# Fitting a minibinder to an anti-sigma factor antagonist

The target is an anti-sigma factor antagonist from Umezawaea, or possibly one domain of it. Its binding site spans several helices and their neighbouring loops, with hydrophobic surface flanked by acidic side chains. The binder has 80 residues and meets this site with two helices.

Target sequence: MGEFRSPEEQITVDFTMHGEISVVCVAGEVDMTTSTSVGETLRTLLEYRPTALVLDLTETDYFGSGGLAILIDTVERTTRAGVGFAVASGRACVLRPLRVTKVDTVVRVYPDTDAALRALELALSARAAG

Starting binder: YDFFDDFSEDDEEFAELLVIFFPYFFQQSLERLLRLFRRANNDPSSLKRLLQKLKKDIREDFDVFVDIVRRLYRFRRRRA

Predicted starting complex, target first:
């Protein structure tokens, strides 16, 4: 019988810029194996000290404990660095794990990418006006 | 540092967090196993490998779950 492929082969991680806001888009399944590449991407990006970061999970089809660990790590790192951080997703497969674990109390989650970007842009404008 | 030193003062609170969170991680792993089985056309010969994968995933999920609970506990205490 054939062997199954690693879940790691079922994820895509893309990076884009919207003004000063970095957007990391994850498509596919975030599990223990695939979360390593997401985590490395986010840590590398934070070394460049972006003004703000959106983790875009709108195309994520599975979000397990590995994904939650990455979220908590990213919240801690962005908070320490003064980097704005928001998550974009309206999918139950992302929202339910966050609610059950109460991770949704320490990170802002928006229903889509545009909403997350607008919230971060508003926060950045408020800091610049001060 | 001993991993459990942060929770040694209140083992009951740690146990409550495990009881709240563990069923959700287990359910996610089981649902994924069933999806993989269906992608293998429900071929019984795939079950041994898939069950070994589930066993490994459950152990790894447990380790990560404990880490998540510990980090959330520390994060919330710092805000107090």
């Amino acid at each position: 019988m054939g062997e199954f492929r690693s879940p790691e082969e079922q994820i895509t991680v893309d990076f884009t810029m919207h003004g000063e806001i970095s957007v990391v888009c994850v498509a596919g399944e975030v599990d223990m194996t695939t979360s390593t590449s997401v985590g490395e991407t986010l840590r590398t990006l934070l070394e460049y000290r972006p003004t703000a970061l959106v983790l875009d999970l709108t195309e994520t089809d599975y979000f397990g404990s590995g994904g939650l660990a990455i979220l908590i790590d990213t919240v801690e790192r962005t908070t320490r660095a003064g980097v704005g951080f928001a998550v974009a997703s309206g999918r139950a497969c992302v929202l339910r794990p966050l609610r059950v674990t109460k991770v949704d109390t320490v990170v802002r989650v928006y229903p889509d990418t545009d909403a997350a970007l607008r919230a971060l842009e508003l926060a950045l404008s408020a800091r610049a006006a001060g | 540092y001993d991993f459990f030193d942060d929770f040694s003062e209140d083992d009951e609170e740690f146990a409550e967090l495990l009881v709240i969170f563990f069923p959700y991680f287990f359910q996610q792993s089981l649902e994924r196993l069933l999806r993989l089985f269906r992608r293998a056309n429900n071929d019984p010969s795939s079950l041994k490998r898939l069950l070994q994968k589930l066993k490994k995933d459950i152990r790894e999920d447990f380790d990560v779950f404990v880490d998540i609970v510990r980090r959330l506990y520390r994060f919330r205490r710092r805000r107090a």

All structures and changes in binding here are predicted, not measured. Each mutant is built on, and compared with, the best design so far, called the template.

## Helix 1 and the target's loops

The first mutation is Ser29→Asp, at a binder serine that only grazes the target's Tyr62. The predicted verdict is reduced binding. The mutant finds no reliable placement on the target, so there are no contacts to explain the loss. Aspartate is a poor helix former, which may contribute.

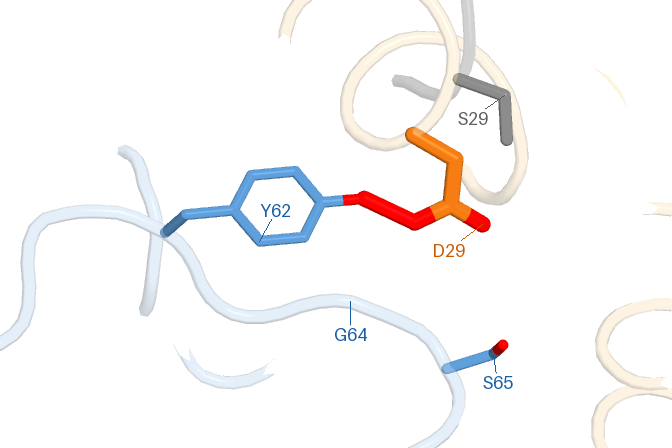
Ser29→Asp beside the target's Tyr62, Gly64 and Ser65, with the old side chain gray, the new one orange and target residues blue. These views use one predicted model apiece and draw its polar contacts as dashes; the discussion ignores those that don't recur across predictions.

Leu36→Arg replaces a helix 1 leucine that has no lasting contact with the target. With this change, binding is likely to be better. Arg36 forms a salt bridge with the target's Glu9, so a long, positive side chain seems to reach acidic surface that leucine cannot use. This mutant becomes the template.

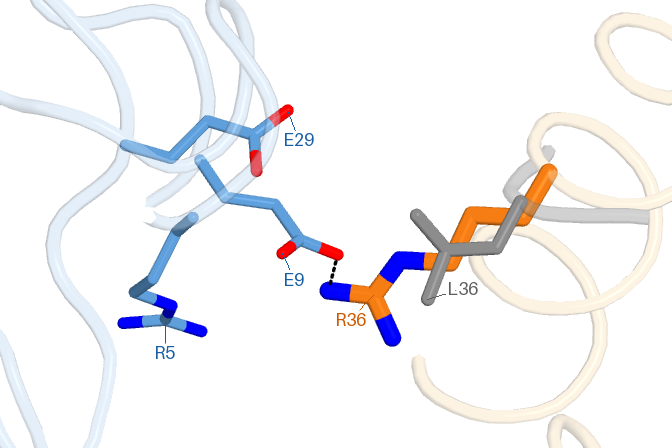
Leu36→Arg with the target's Arg5, Glu9 and Glu29.

In Phe21→Trp/Arg32→Pro, the original phenylalanine rests on the target's Val100 and Thr101, while the arginine lies against Tyr62 and pairs with the target's Glu29 and Asp31. Predicted binding is far worse than the template's, and no dependable complex emerges. Proline may disrupt helix 1 and tryptophan may crowd its neighbours, but the two effects cannot be separated.

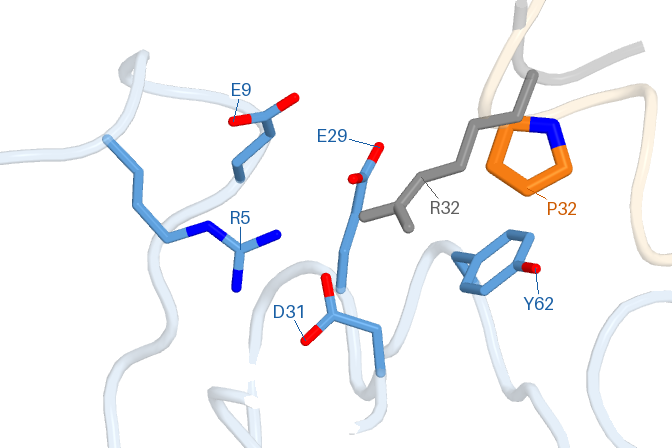
Arg32→Pro, laid onto the template's pose, near the target's Glu29, Asp31 and Tyr62.

Phe21→Val/Ser29→Glu changes that same phenylalanine, along with the serine, which has no stable partner in this template. The mutant shows improved binding in the model. Val21 keeps the contact with Val100, and the binder's new Glu29 hydrogen-bonds to the target's Tyr62. Elsewhere, binder Arg36 pairs with Asp31 and binder Phe65 meets the target's Ser65. A smaller side chain at 21 and a longer one at 29 may let the helix settle closer. Both are carried forward.

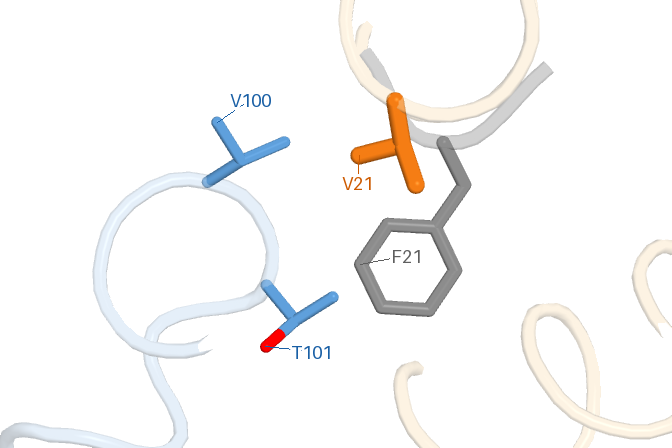
Phe21→Val beside the target's Val100 and Thr101.

## The surface around Met32, Tyr62 and Ser65

Arg39→Met/Val64→Ile involves both helices. Arg39 forms a salt bridge with the target's Glu8, and Val64, on helix 2, sits against the target's Met32 and Ser65. Carrying both mutations, the binder is expected to roughly match the template. Met39 loses hold of the target, while Ile64 keeps valine's contacts and adds Ala69. A loss and a gain may cancel, or neither may matter much. The template stays.

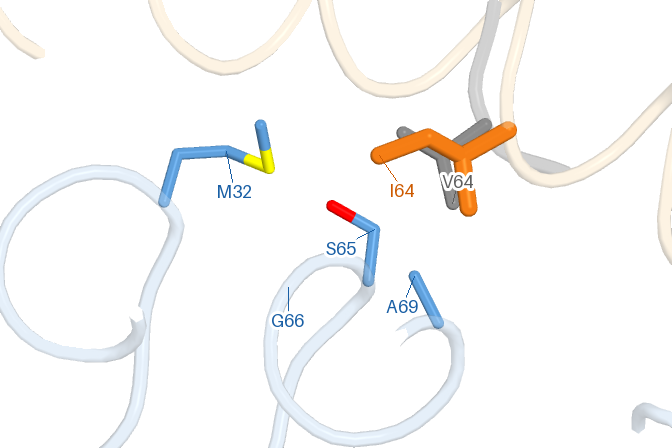
Val64→Ile among the target's Met32, Ser65, Gly66 and Ala69.

Tyr24→Phe/Arg32→Gln/Val64→Ile combines that valine substitution with changes to Tyr24, which covers the target's Arg96, Pro97 and Val100, and Arg32, which still engages the target's Glu29, Asp31 and Tyr62. The predicted outlook for binding is positive. Phe24 and Ile64 keep their predecessors' partners. Gln32 stays against Tyr62 and trades the salt bridges for a hydrogen bond to the target's Glu29.

Nearby, binder Gln28 now touches Tyr62 and hydrogen-bonds to the backbone of Phe63, and Arg39 pairs with the target's Glu29. The binder's own Glu29 loses its bond to Tyr62, and its Asp61 lies less closely against Ser65. The rearranged polar network may explain the gain, though no single mutation can take the credit. All three enter the template.

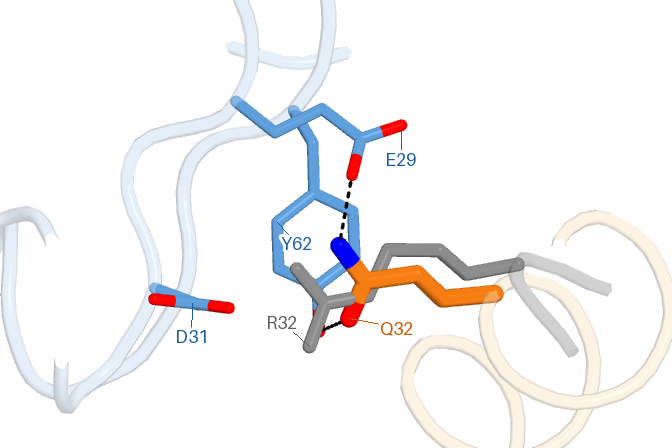
Arg32→Gln with the target's Glu29, Asp31 and Tyr62.

Glu29→Asp shortens a binder side chain that now only brushes the target's Tyr62 and Ser65. The computed verdict is reduced binding. Asp29 still skims Tyr62, but Gln28 loses its bond to the Phe63 backbone, and binder Phe75 slips off Ile72 and Glu76. Since aspartate also fares worse than serine here, its short, charged side chain may unsettle the helix or its seating.

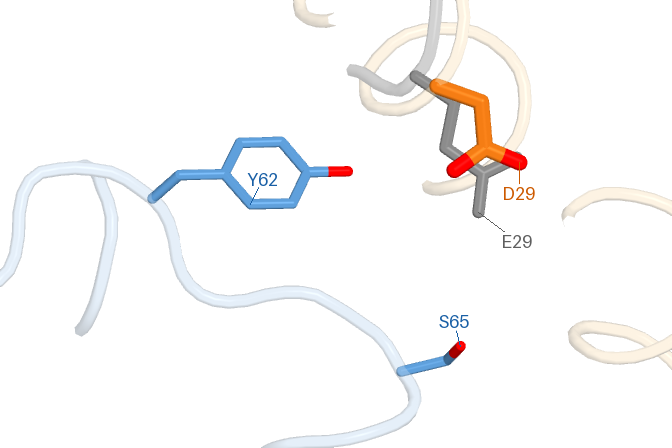
Binder Glu29→Asp beside the target's Tyr62 and Ser65.

## The rim of the interface

Arg49→Lys/Lys53→Leu alters helix 2, where Arg49 lightly touches the target's Ser6 and Glu8, and Lys53 forms a salt bridge with Asp31. If both mutations are made, binding is likely to be comparable. Lys49 has no regular partner, and Leu53 only skims Thr33. The lost salt bridge seems to be worth little, perhaps because Arg36 also pairs with Asp31. Neither mutation is kept.

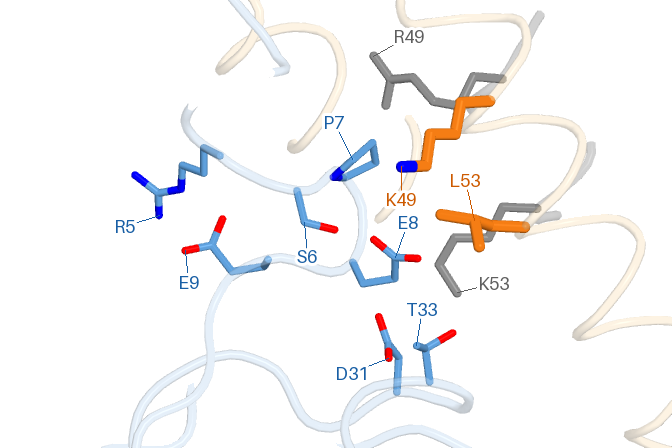
Arg49→Lys/Lys53→Leu near the target's Ser6, Glu8, Asp31 and Thr33.

Ile20→Ala trims a helix 1 residue in marginal contact with the target's Val100. Binding is predicted to be worse than the template's. Ala20 has the same faint contact, so the interface offers no clear explanation. Isoleucine may help support the binder's own fold.

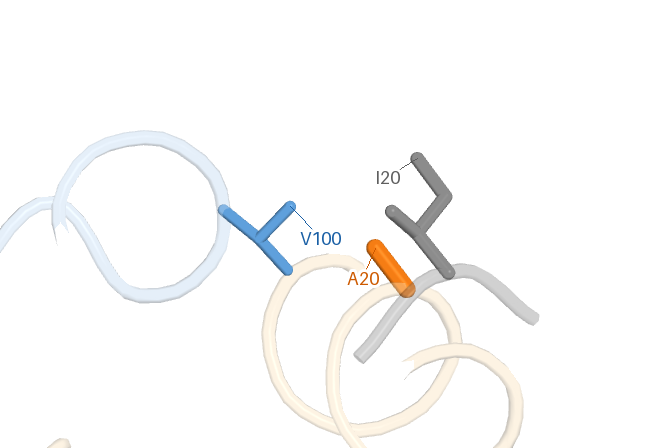
Ile20→Ala beside the target's Val100.

## Across the main binding face

Glu29→Asp/Arg35→Trp/Ile64→Met changes the binder glutamate near Tyr62, an arginine paired with the target's Glu29, and the isoleucine against Met32 and Ser65. The mutant shows greatly reduced binding in the prediction, with no trustworthy bound arrangement. Asp29 is already unfavorable alone, and losing a salt bridge or fitting in a longer methionine could add to the cost.

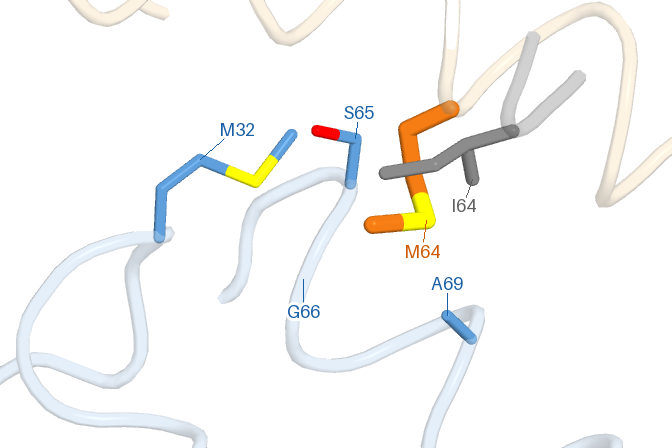
Ile64→Met among the target's Met32, Ser65, Gly66 and Ala69.

Glu16→Arg/Phe25→Leu/Phe75→Leu spans the binding face. Glu16 pairs with the target's Lys102, Phe25 nestles among Gly64, Leu68, Pro97 and Thr101, and Phe75 covers Ile72, Val75, Glu76 and Val106. With these mutations, the modelled interaction is far weaker than the template's. Arg16 loses the salt bridge, Leu25 makes only glancing contacts, and Leu75 lets go of Ile72, although binder Ile68 picks it up. The charge reversal and the underfilled space at 25 are both plausible causes.

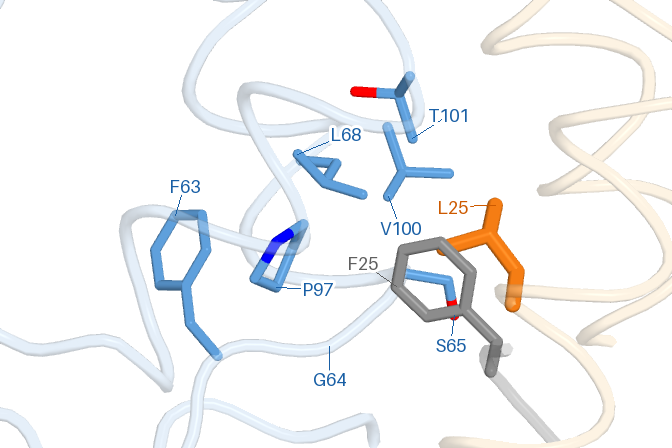
Phe25→Leu among the target's Gly64, Ser65, Leu68, Pro97 and Thr101.

Gln32→Arg/Arg36→Leu/Ile64→Thr restores two starting residues and makes position 64 more polar. In the template, Gln32 engages the target's Glu29 and Tyr62, Arg36 pairs with its Glu29 and Asp31, and Ile64 meets Met32 and Ser65. The computed outlook is negative. Arg32 regains its salt bridges and binder Glu29 bonds to Tyr62 again, but Leu36 holds nothing and Thr64 loses Met32. Arg39's salt bridge and some helix 2 packing also disappear. The result fits the earlier preference for Arg36, though the threonine may share responsibility.

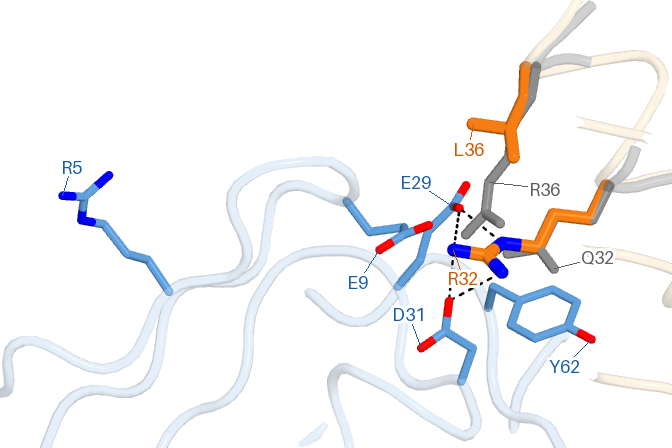
Gln32→Arg/Arg36→Leu with the target's Glu9, Glu29, Asp31 and Tyr62.

Gln28→Ile/Ile68→Thr/Phe75→Met replaces the glutamine that meets Tyr62 and the Phe63 backbone, the isoleucine against the target's Leu68, and the phenylalanine over Ile72 and Val106. The predicted verdict is sharply reduced binding, and the model cannot place the binder with confidence. Isoleucine's side chain cannot make glutamine's hydrogen bond, and threonine brings a hydroxyl to a greasy contact, but neither is tested alone.

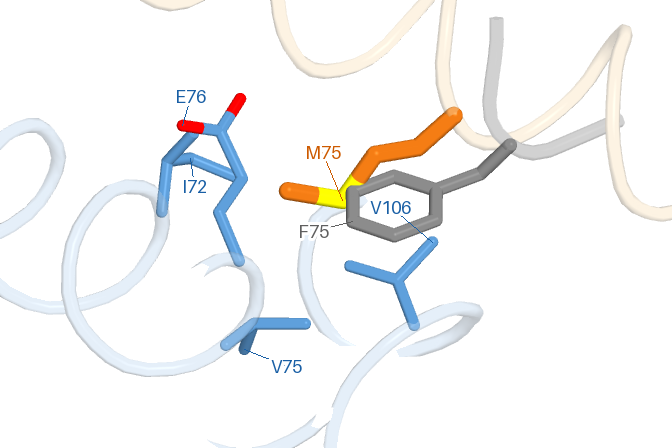
Phe75→Met with the target's Ile72, Val75, Glu76 and Val106.

## Along helix 2

Lys53→Phe/Asp61→Ile swaps a salt bridge to the target's Asp31 and a hydrogen bond to its Ser65 for hydrophobic side chains. Binding is likely to be much poorer. Phe53 finds no consistent partner, while Ile61 leans on Met32. The binder shifts, with Phe25 and its Glu29 gaining contacts around the target's Tyr62, Gly64 and Ser65, and Phe24 leaving Arg96, Pro97 and Val100 altogether. Since an earlier mutant tolerates losing Lys53, suspicion falls on position 61, although the bulky Phe53 may also matter.

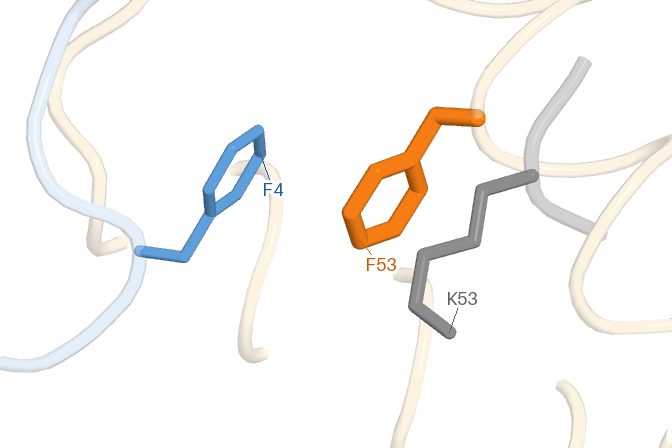
Lys53→Phe near the target's Phe4, with the template laid onto the mutant's pose.

Phe75→Ile changes only the binder residue covering the target's Ile72, Val75, Glu76 and Val106. Predicted binding is better than the template's. Ile75 keeps all those partners, and binder Arg79 gains a hydrogen bond to the backbone of Val106. The compact, branched side chain may let this end of the helix draw closer. Ile75 joins the template.

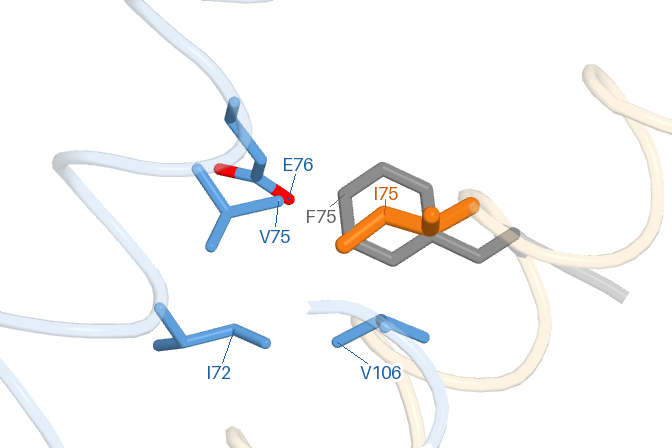
Phe75→Ile with the target's Ile72, Val75, Glu76 and Val106.

Asp61→Ser puts a smaller, uncharged residue in place of the aspartate that hydrogen-bonds to the target's Ser65. The mutant shows far weaker binding in the model. Ser61 hardly reaches Ser65, and Arg36 loses its hold on Glu8, though binder Glu29 regains its bond to Tyr62. Together with the isoleucine mutant, this suggests that the carboxylate of Asp61 anchors the binder. It stays in place.

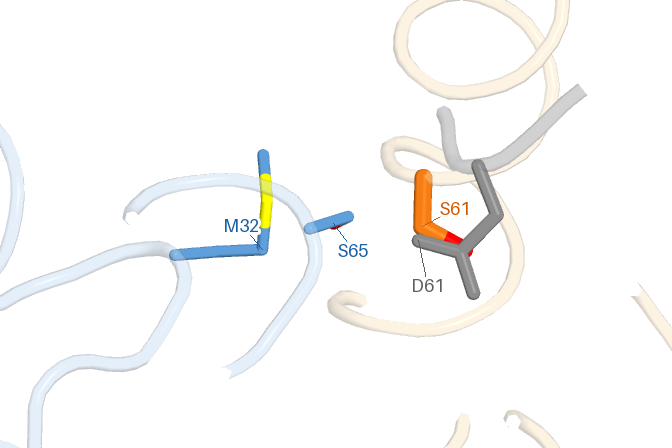
Asp61→Ser beside the target's Met32 and Ser65.

Arg76→Leu replaces a binder arginine that hydrogen-bonds to the target's Thr105. Carrying it, the binder is expected to interact far more weakly than the template does. Leu76 rests on Val106, as does Arg79, and Ile68 gains Ala69. However, the Thr105 bond is gone, Ile75 loses Ile72, and Arg36 loses its bond to the Glu8 backbone. Extra hydrophobic contact apparently cannot replace arginine's polar reach, and the mutation is dropped.

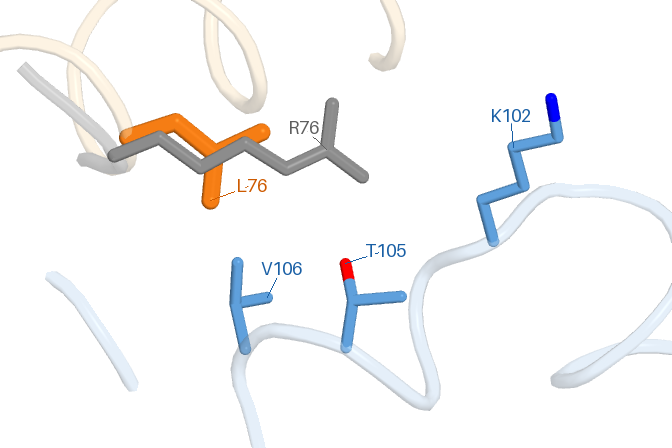
Arg76→Leu with the target's Lys102, Thr105 and Val106.

## The assembled interface

The best design is the template that results from Phe75→Ile. It carries Phe21→Val/Tyr24→Phe/Ser29→Glu/Arg32→Gln/Leu36→Arg/Val64→Ile/Phe75→Ile. It is predicted to bind far better than the starting design, and its interface is modelled with confidence.

Final binder: YDFFDDFSEDDEEFAELLVIVFPFFFQQELEQLLRRFRRANNDPSSLKRLLQKLKKDIREDFDIFVDIVRRLYRIRRRRA

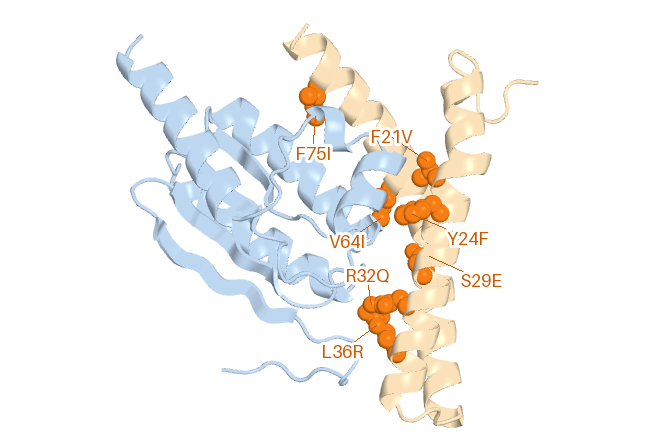
The final complex, with the target pale blue, the binder pale orange and side chains that differ from the start as orange spheres.

## What this target wants

The predictions favor a hydrophobic face on both binder helices. On helix 1, Val21, Phe24 and Phe25 cover the target's surface around Pro97, Val100 and Thr101. On helix 2, Ile64, Ile68, Leu72 and Ile75 run from the target's Met32 past Leu68 and Ile72 to Val106. Only position 75 is tested alone among these, and there isoleucine is preferred to phenylalanine.

The clearest polar preferences are Arg36 facing the target's acidic loops, Asp61 bonded to Ser65, and Arg76 reaching Thr105, each supported by a single-mutation comparison. Gln28 and Gln32 beside Tyr62, and Glu16 opposite Lys102, also look useful, though they change only alongside other residues. Binder positions 39, 49 and 53 seem more forgiving.

The predictions argue against aspartate at binder position 29, alanine at 20, serine at 61 and leucine at 76. With less certainty, they also discourage proline within helix 1, a smaller side chain at 25, and threonine at 64 or 68.